# Minibinder substitutions at a strand-rich site on a DUF4362 protein

The site on the DUF4362 domain-containing protein from Exiguobacterium posed a problem of mixed chemistry. Its strands carried hydrophobic side chains beside acidic ones, so a binder had to cover nonpolar surface while leaving the carboxylates with water or polar partners.

Target sequence: MVKQRWVGLVLVVVLVGCGKSYPIEQAIENGDIVTMPSRENVERFQTFLNQVDQKGKDSIRITSYTTEGDPVFQDVTYDGKQFSYSLDSSQDEFGNQADDRDGESCQALKKDQIGETHVYLLTDCAEGENHPLLEATAAELGK

Starting 87-residue minibinder: MSKKEELLEKLEKYDKQIDKLAKKHKTPDSDENRKRLKKLVNIYIEKVKNGEVDEEEVEEFIRNLVSLFLYKFYGKRPNSFLSRFLQ

All structures and substitution effects were inferred computationally, and none was measured.

Initially, binder helices 1 and 3 lay against target I114, T117 and V119, while binder K24 and K76 formed salt bridges with target D112 and E135, respectively. Each design was built from and compared with the parent sequence, the best so far, and its substitutions were kept only if it ranked higher.

## 1. Positions 17, 70 and 79

Changing Q to M at position 17, L to A at 70 and N to T at 79 read as a loss in predicted affinity. Binder L70 had packed against target V119 and E135, and binder Q17 had hydrogen-bonded to the target Q113 backbone. Alanine's short reach and the missing amide may both have mattered, but no reliable pose emerged.

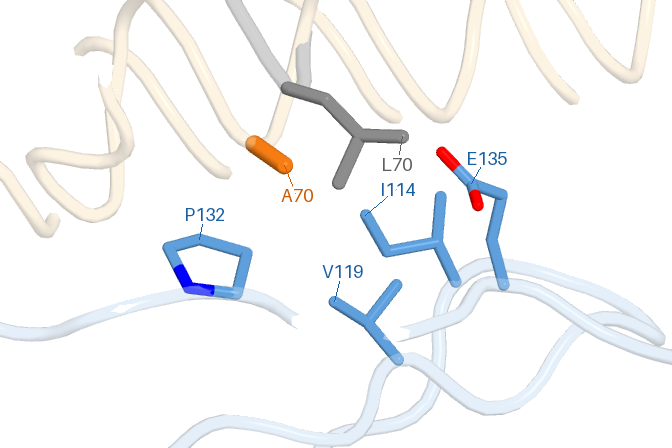
L to A at position 70, with the old side chain gray, the new one orange, and target I114, V119, P132 and E135 blue. In every panel, a dashed line is a polar contact in that particular model; a bond that most other predictions lack is treated as absent in the text.

## 2. Positions 69, 74 and 76

When F to V at position 69, Y to H at 74 and K to G at 76 entered the binder, predicted affinity fell. The complex became uncertain. Binder F69 and Y74 had covered target I114, which smaller residues might shield less well, and glycine could not replace the lysine's salt bridge to target E135.

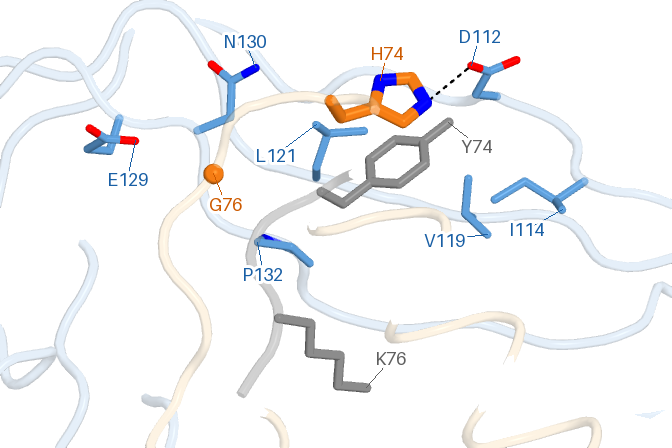
Y to H at position 74 and K to G at 76, near target D112, I114 and P132.

## 3. Positions 24, 74 and 80

Against the parent sequence, the design with K to H at position 24, Y to I at 74 and S to L at 80 lost on predicted affinity. Binder K24 and Y74 had bonded to target D112, and binder S80 to target T67. Removing these polar partners was a plausible cause, though the new contacts could not be resolved.

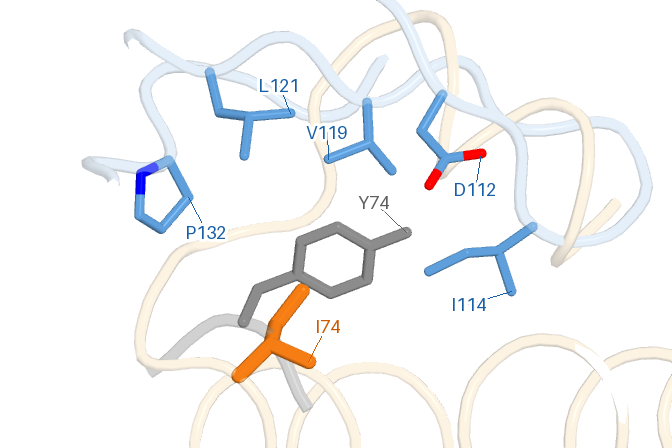
Y to I at position 74, overlaid on the earlier pose beside target D112, I114 and V119.

## 4. Positions 66, 74 and 79

Had V to P at position 66, Y to F at 74 and N to A at 79 been adopted, the expected hold on the target would have been weaker. The binder could not be placed reliably. Proline may have distorted helix 3 where it met target T117, and phenylalanine lacked the hydroxyl that had bonded to target D112.

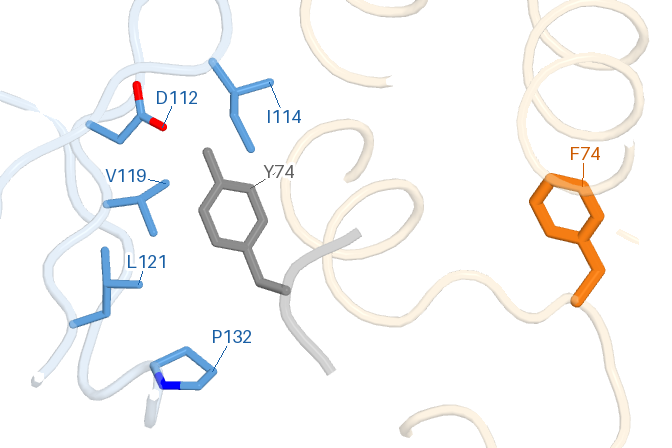
Y to F at position 74, overlaid on the earlier pose beside target D112, I114 and V119.

## 5. Positions 10, 70 and 81

Swapping K to Q at position 10, L to M at 70 and F to D at 81 left a stronger predicted binder, which became the parent sequence. Binder M70 kept leucine's contacts with target V119 and E135. Binder D81 gave up packing against target M36 and only grazed target T67, while binder Q10 had no stable partner. These contacts did not explain the gain.

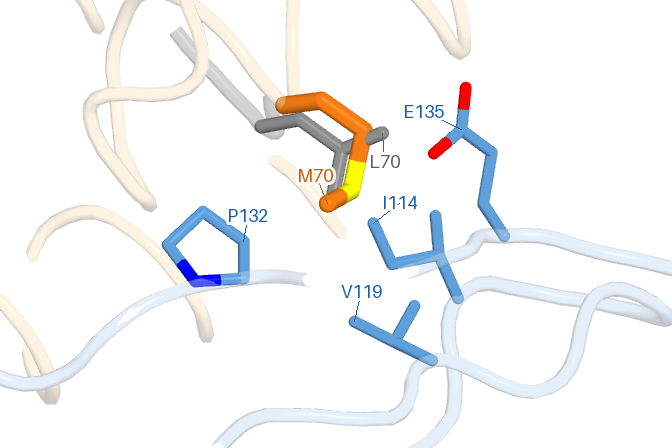
L to M at position 70, among target I114, V119, P132 and E135.

## 6. Positions 17, 70 and 81

Changing Q to I at position 17, M to F at 70 and D to F at 81 read as a large loss in predicted affinity. Of the replaced binder residues, only M70 had packed substantially, against target V119 and E135. Without a dependable pose, the loss could not be traced to any one substitution.

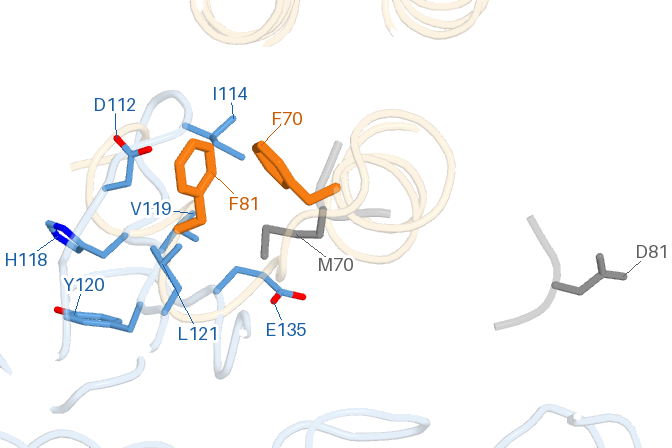
M to F at position 70 and D to F at 81, overlaid on the earlier pose near target I114, V119 and E135.

## 7. Positions 70, 81 and 84

With M to F at position 70, D to F at 81 and R to E at 84 in the binder, predicted affinity fell. The binder docked differently, and none of the new residues made lasting contact. The packing of binder M70 against target V119 and E135 thus found no counterpart in F70.

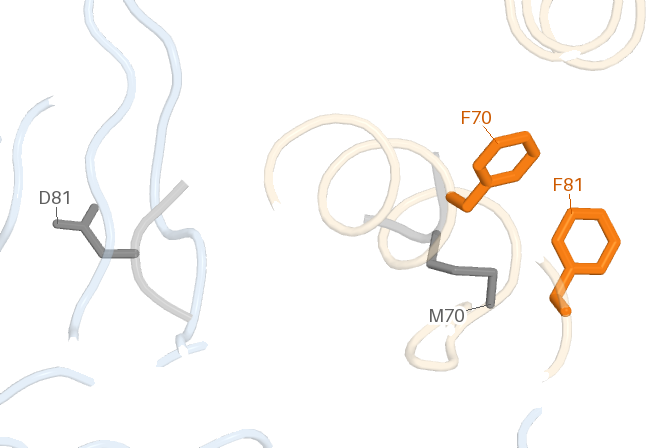
M to F at position 70 and D to F at 81, with the old binder overlaid on the new pose and no target residue near enough to draw.

## 8. Positions 21, 63 and 80

Against the parent sequence, L to H at position 21, R to K at 63 and S to M at 80 lost on modelled affinity. Binder H21 traded packing against target I114 for a hydrogen bond to the target Q113 backbone, and binder M80 settled against target M36. The new contacts may not have repaid the lost hydrophobic cover.

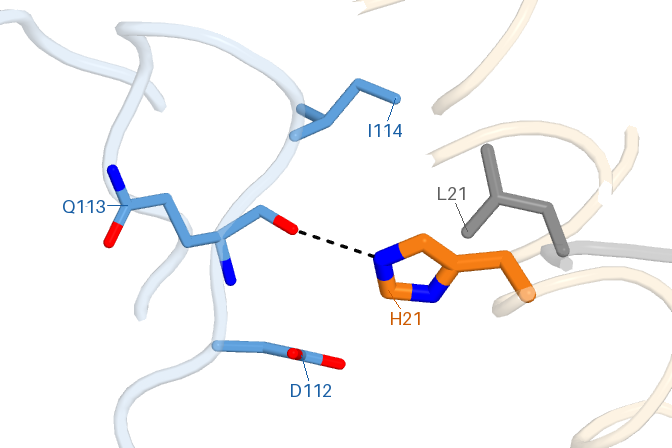
L to H at position 21, beside target D112, Q113 and I114.

## 9. Positions 67, 74 and 79

Adopting S to Q at position 67, Y to I at 74 and N to Y at 79 was predicted to loosen the hold on the target greatly. Binder Y74 had hydrogen-bonded to target D112, and binder N79 to target S64. Isoleucine offered neither ring nor hydroxyl, a possible cause that the uncertain pose could not confirm.

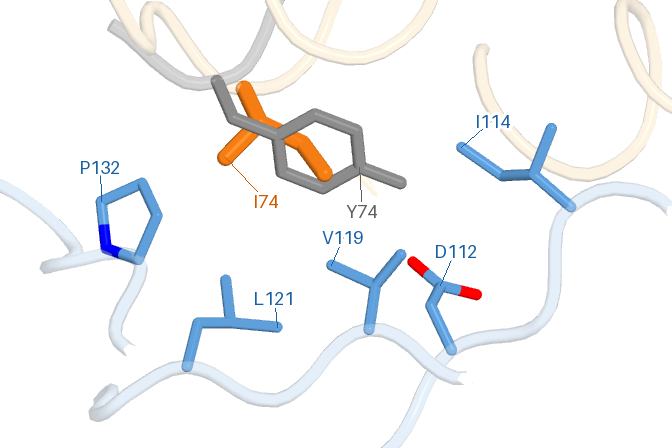
Y to I at position 74, near target D112, I114, V119 and P132.

## 10. Positions 17, 69 and 70

Swapping Q to I at position 17, F to M at 69 and M to F at 70 left a far stronger predicted binder, and all three passed into the parent sequence. Binder F70 retained target V119 and E135 and extended across target P132, L133 and L134, as suits a broad nonpolar ring. Binder M69 still covered target I114, which binder I17 only brushed. Binder K76 exchanged its salt bridge for a hydrogen bond to target Q74.

Design 6 had also carried I17 and F70, but with F69 and F81. Any benefit from the ring therefore seemed to depend on having M69, D81 or both in the binder.

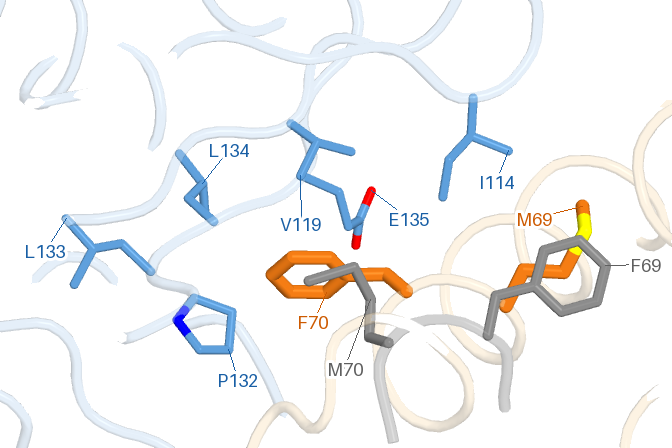
M to F at position 70 and F to M at 69, with target I114, V119 and P132 through E135.

## 11. Positions 70, 71 and 84

Changing F to N at position 70, Y to S at 71 and R to F at 84 read as a steep loss in predicted affinity. No trustworthy complex emerged. Binder Y71 and R84 had been marginal contacts, so suspicion fell on the small, polar asparagine facing target V119 and L134, although it was not tested alone.

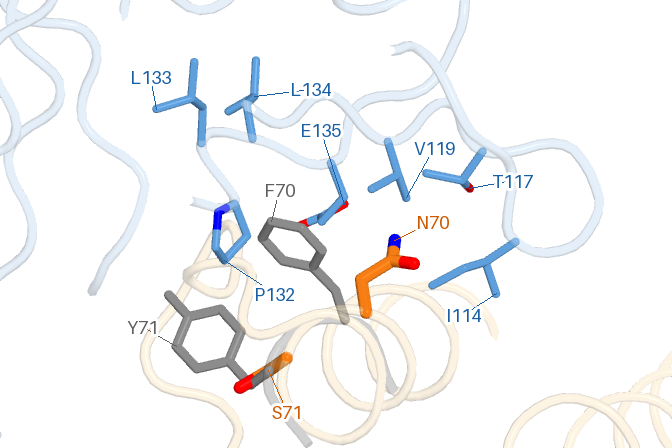
F to N at position 70 and Y to S at 71, overlaid on the earlier pose near target V119, P132 and L134.

## 12. Positions 70, 74 and 84

When F to E at position 70, Y to F at 74 and R to K at 84 went in, computed affinity fell sharply. The docking was unresolved. In the parent arrangement, binder E70 would have brought negative charge beside target E135, and binder F74 could not have hydrogen-bonded to target D112.

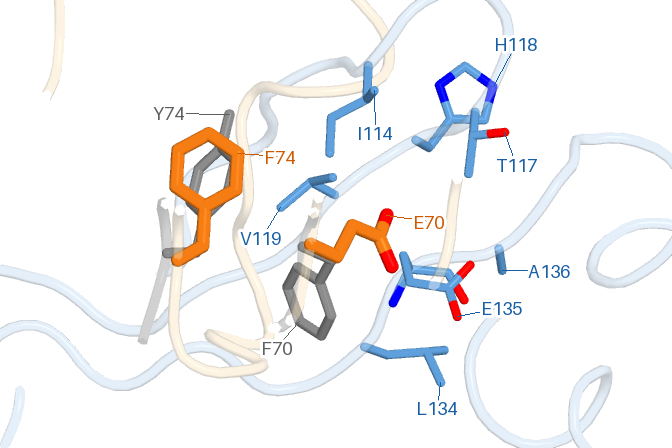
F to E at position 70 and Y to F at 74, overlaid on the earlier pose near target I114, V119 and E135.

## 13. Positions 24, 70 and 81

Against the parent sequence, K to H at position 24, F to H at 70 and D to L at 81 lost heavily on predicted affinity. The binder's placement was uncertain. Histidine, polar and mostly neutral, probably replaced neither the lysine's charge at target D112 nor the phenyl ring at target V119. Binder D81 had also rested against target M36 and T67.

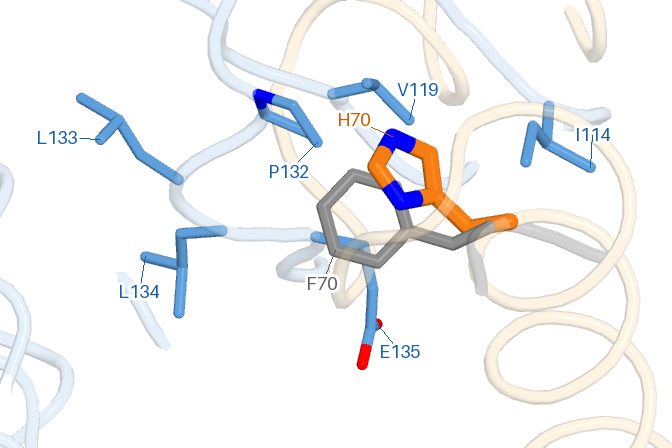
F to H at position 70, overlaid on the earlier pose beside target V119 and P132 through E135.

## 14. Positions 24, 70 and 79

Had K to W at position 24, F to H at 70 and N to K at 79 been adopted, the expected hold would have been far weaker. The new contacts were unreliable. Binder N79 had lacked a steady partner, so, as in design 13, the likelier costs were the salt bridge to target D112 and the phenyl ring's packing.

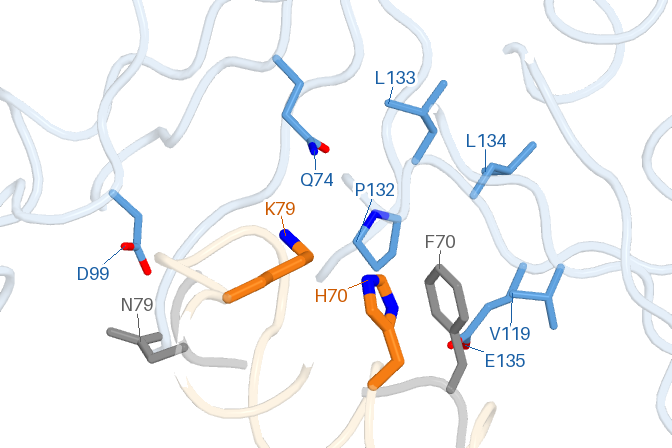
F to H at position 70 and N to K at 79, with target Q74, D99, V119 and E135.

## 15. Positions 70, 81 and 82

Swapping F to M at position 70, D to F at 81 and L to P at 82 left a weaker predicted binder. In a shifted pose, binder M70 kept target V119, P132 and E135 but missed L133 and L134. Binder F81 lost contact and binder K76 lost its hydrogen bonds. Proline may also have disturbed helix 4.

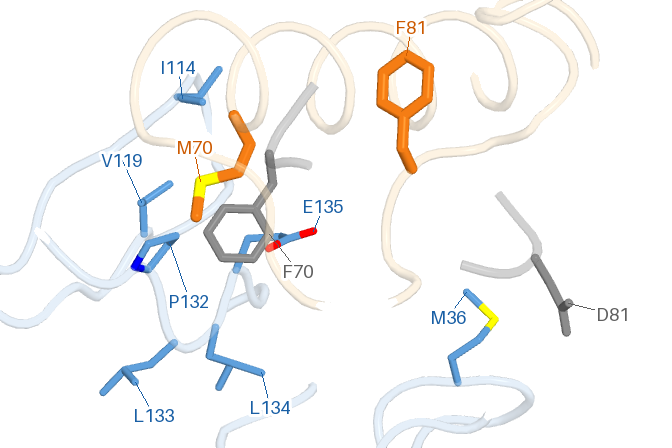
F to M at position 70 and D to F at 81, with target M36, V119 and P132 through E135.

## 16. Positions 21, 67 and 70

Changing L to V at position 21, S to Y at 67 and F to Y at 70 read as a large loss in modelled affinity. Binder Y70 gained a hydrogen bond to the target L134 backbone but left target L133. Binder V21 scarcely reached target I114, and binder Y67 replaced serine's hydrogen bond to target E135 with packing. Binder K76 also lost target P132 and L133, and together these losses may have outweighed the gains.

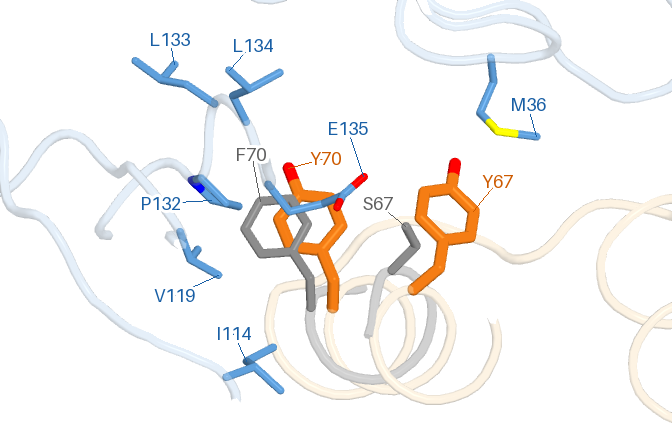
F to Y at position 70 and S to Y at 67, near target M36, L134 and E135.

## 17. Positions 63, 70 and 84

When R to L at position 63, F to M at 70 and R to T at 84 were introduced, predicted affinity fell steeply. Binder R63 had formed salt bridges with target E135 and E140, despite the nearby positive charge of target R39, whereas leucine found no partner. Binder M70 again missed target L133 and L134. Lost charge pairing may explain why this fall exceeded that of design 15.

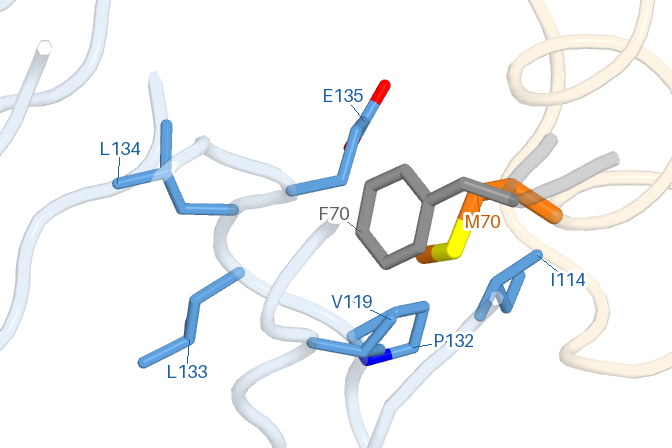
F to M at position 70, beside target I114, V119 and P132 through E135.

## 18. Positions 70, 79 and 80

Against the parent sequence, F to W at position 70, N to T at 79 and S to E at 80 lost by a wide margin on predicted affinity. Binder W70 met the same target residues as phenylalanine, and binder T79 and E80 only skimmed target M36. The contacts left the loss unexplained, though indole bulk or added negative charge could have contributed.

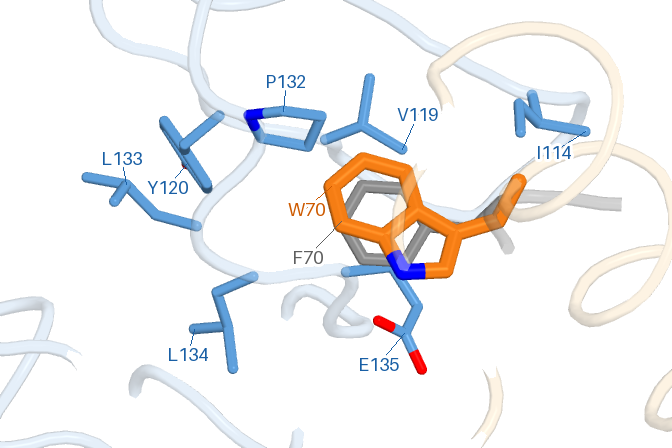
F to W at position 70, with target V119, Y120 and P132 through E135.

## What the predictions favored

Design 10 was the best overall and ranked far above the start, differing from it by binder Q10, I17, M69, F70 and D81.

Final sequence: MSKKEELLEQLEKYDKIIDKLAKKHKTPDSDENRKRLKKLVNIYIEKVKNGEVDEEEVEEFIRNLVSLMFYKFYGKRPNSDLSRFLQ

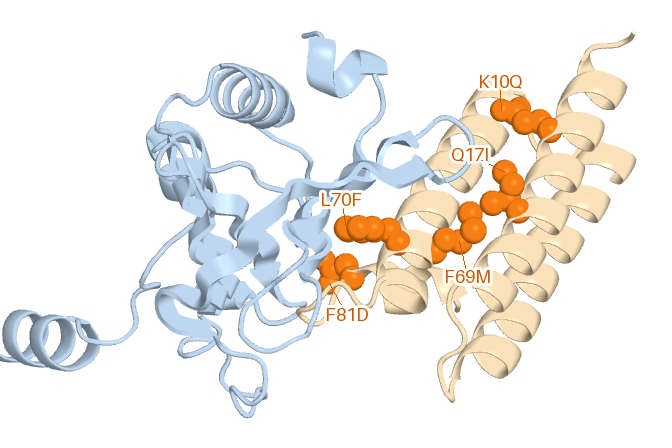
The whole final complex, with the target pale blue, the binder pale orange, and side chains that differ from the start as orange spheres.

The predictions favored a hydrophobic center, with binder F70 spread over target V119 and P132 through E135, and binder L21, V66 and M69 around target I114. At the rim they favored complementary polar groups: binder K24 and Y74 for target D112, binder R63 for target E135 and E140, binder S67 for target E135, and binder K76 for target Q74 and the L133 backbone. Phenylalanine at binder position 70 came out ahead only alongside M69 and D81.

Designs ranked lower when they put polar, charged or larger residues at binder position 70, replaced binder L21, K24, R63 or Y74, restored phenylalanine at 81, or placed proline in a helix. Because substitutions always came in groups, these preferences remained inferences about combinations.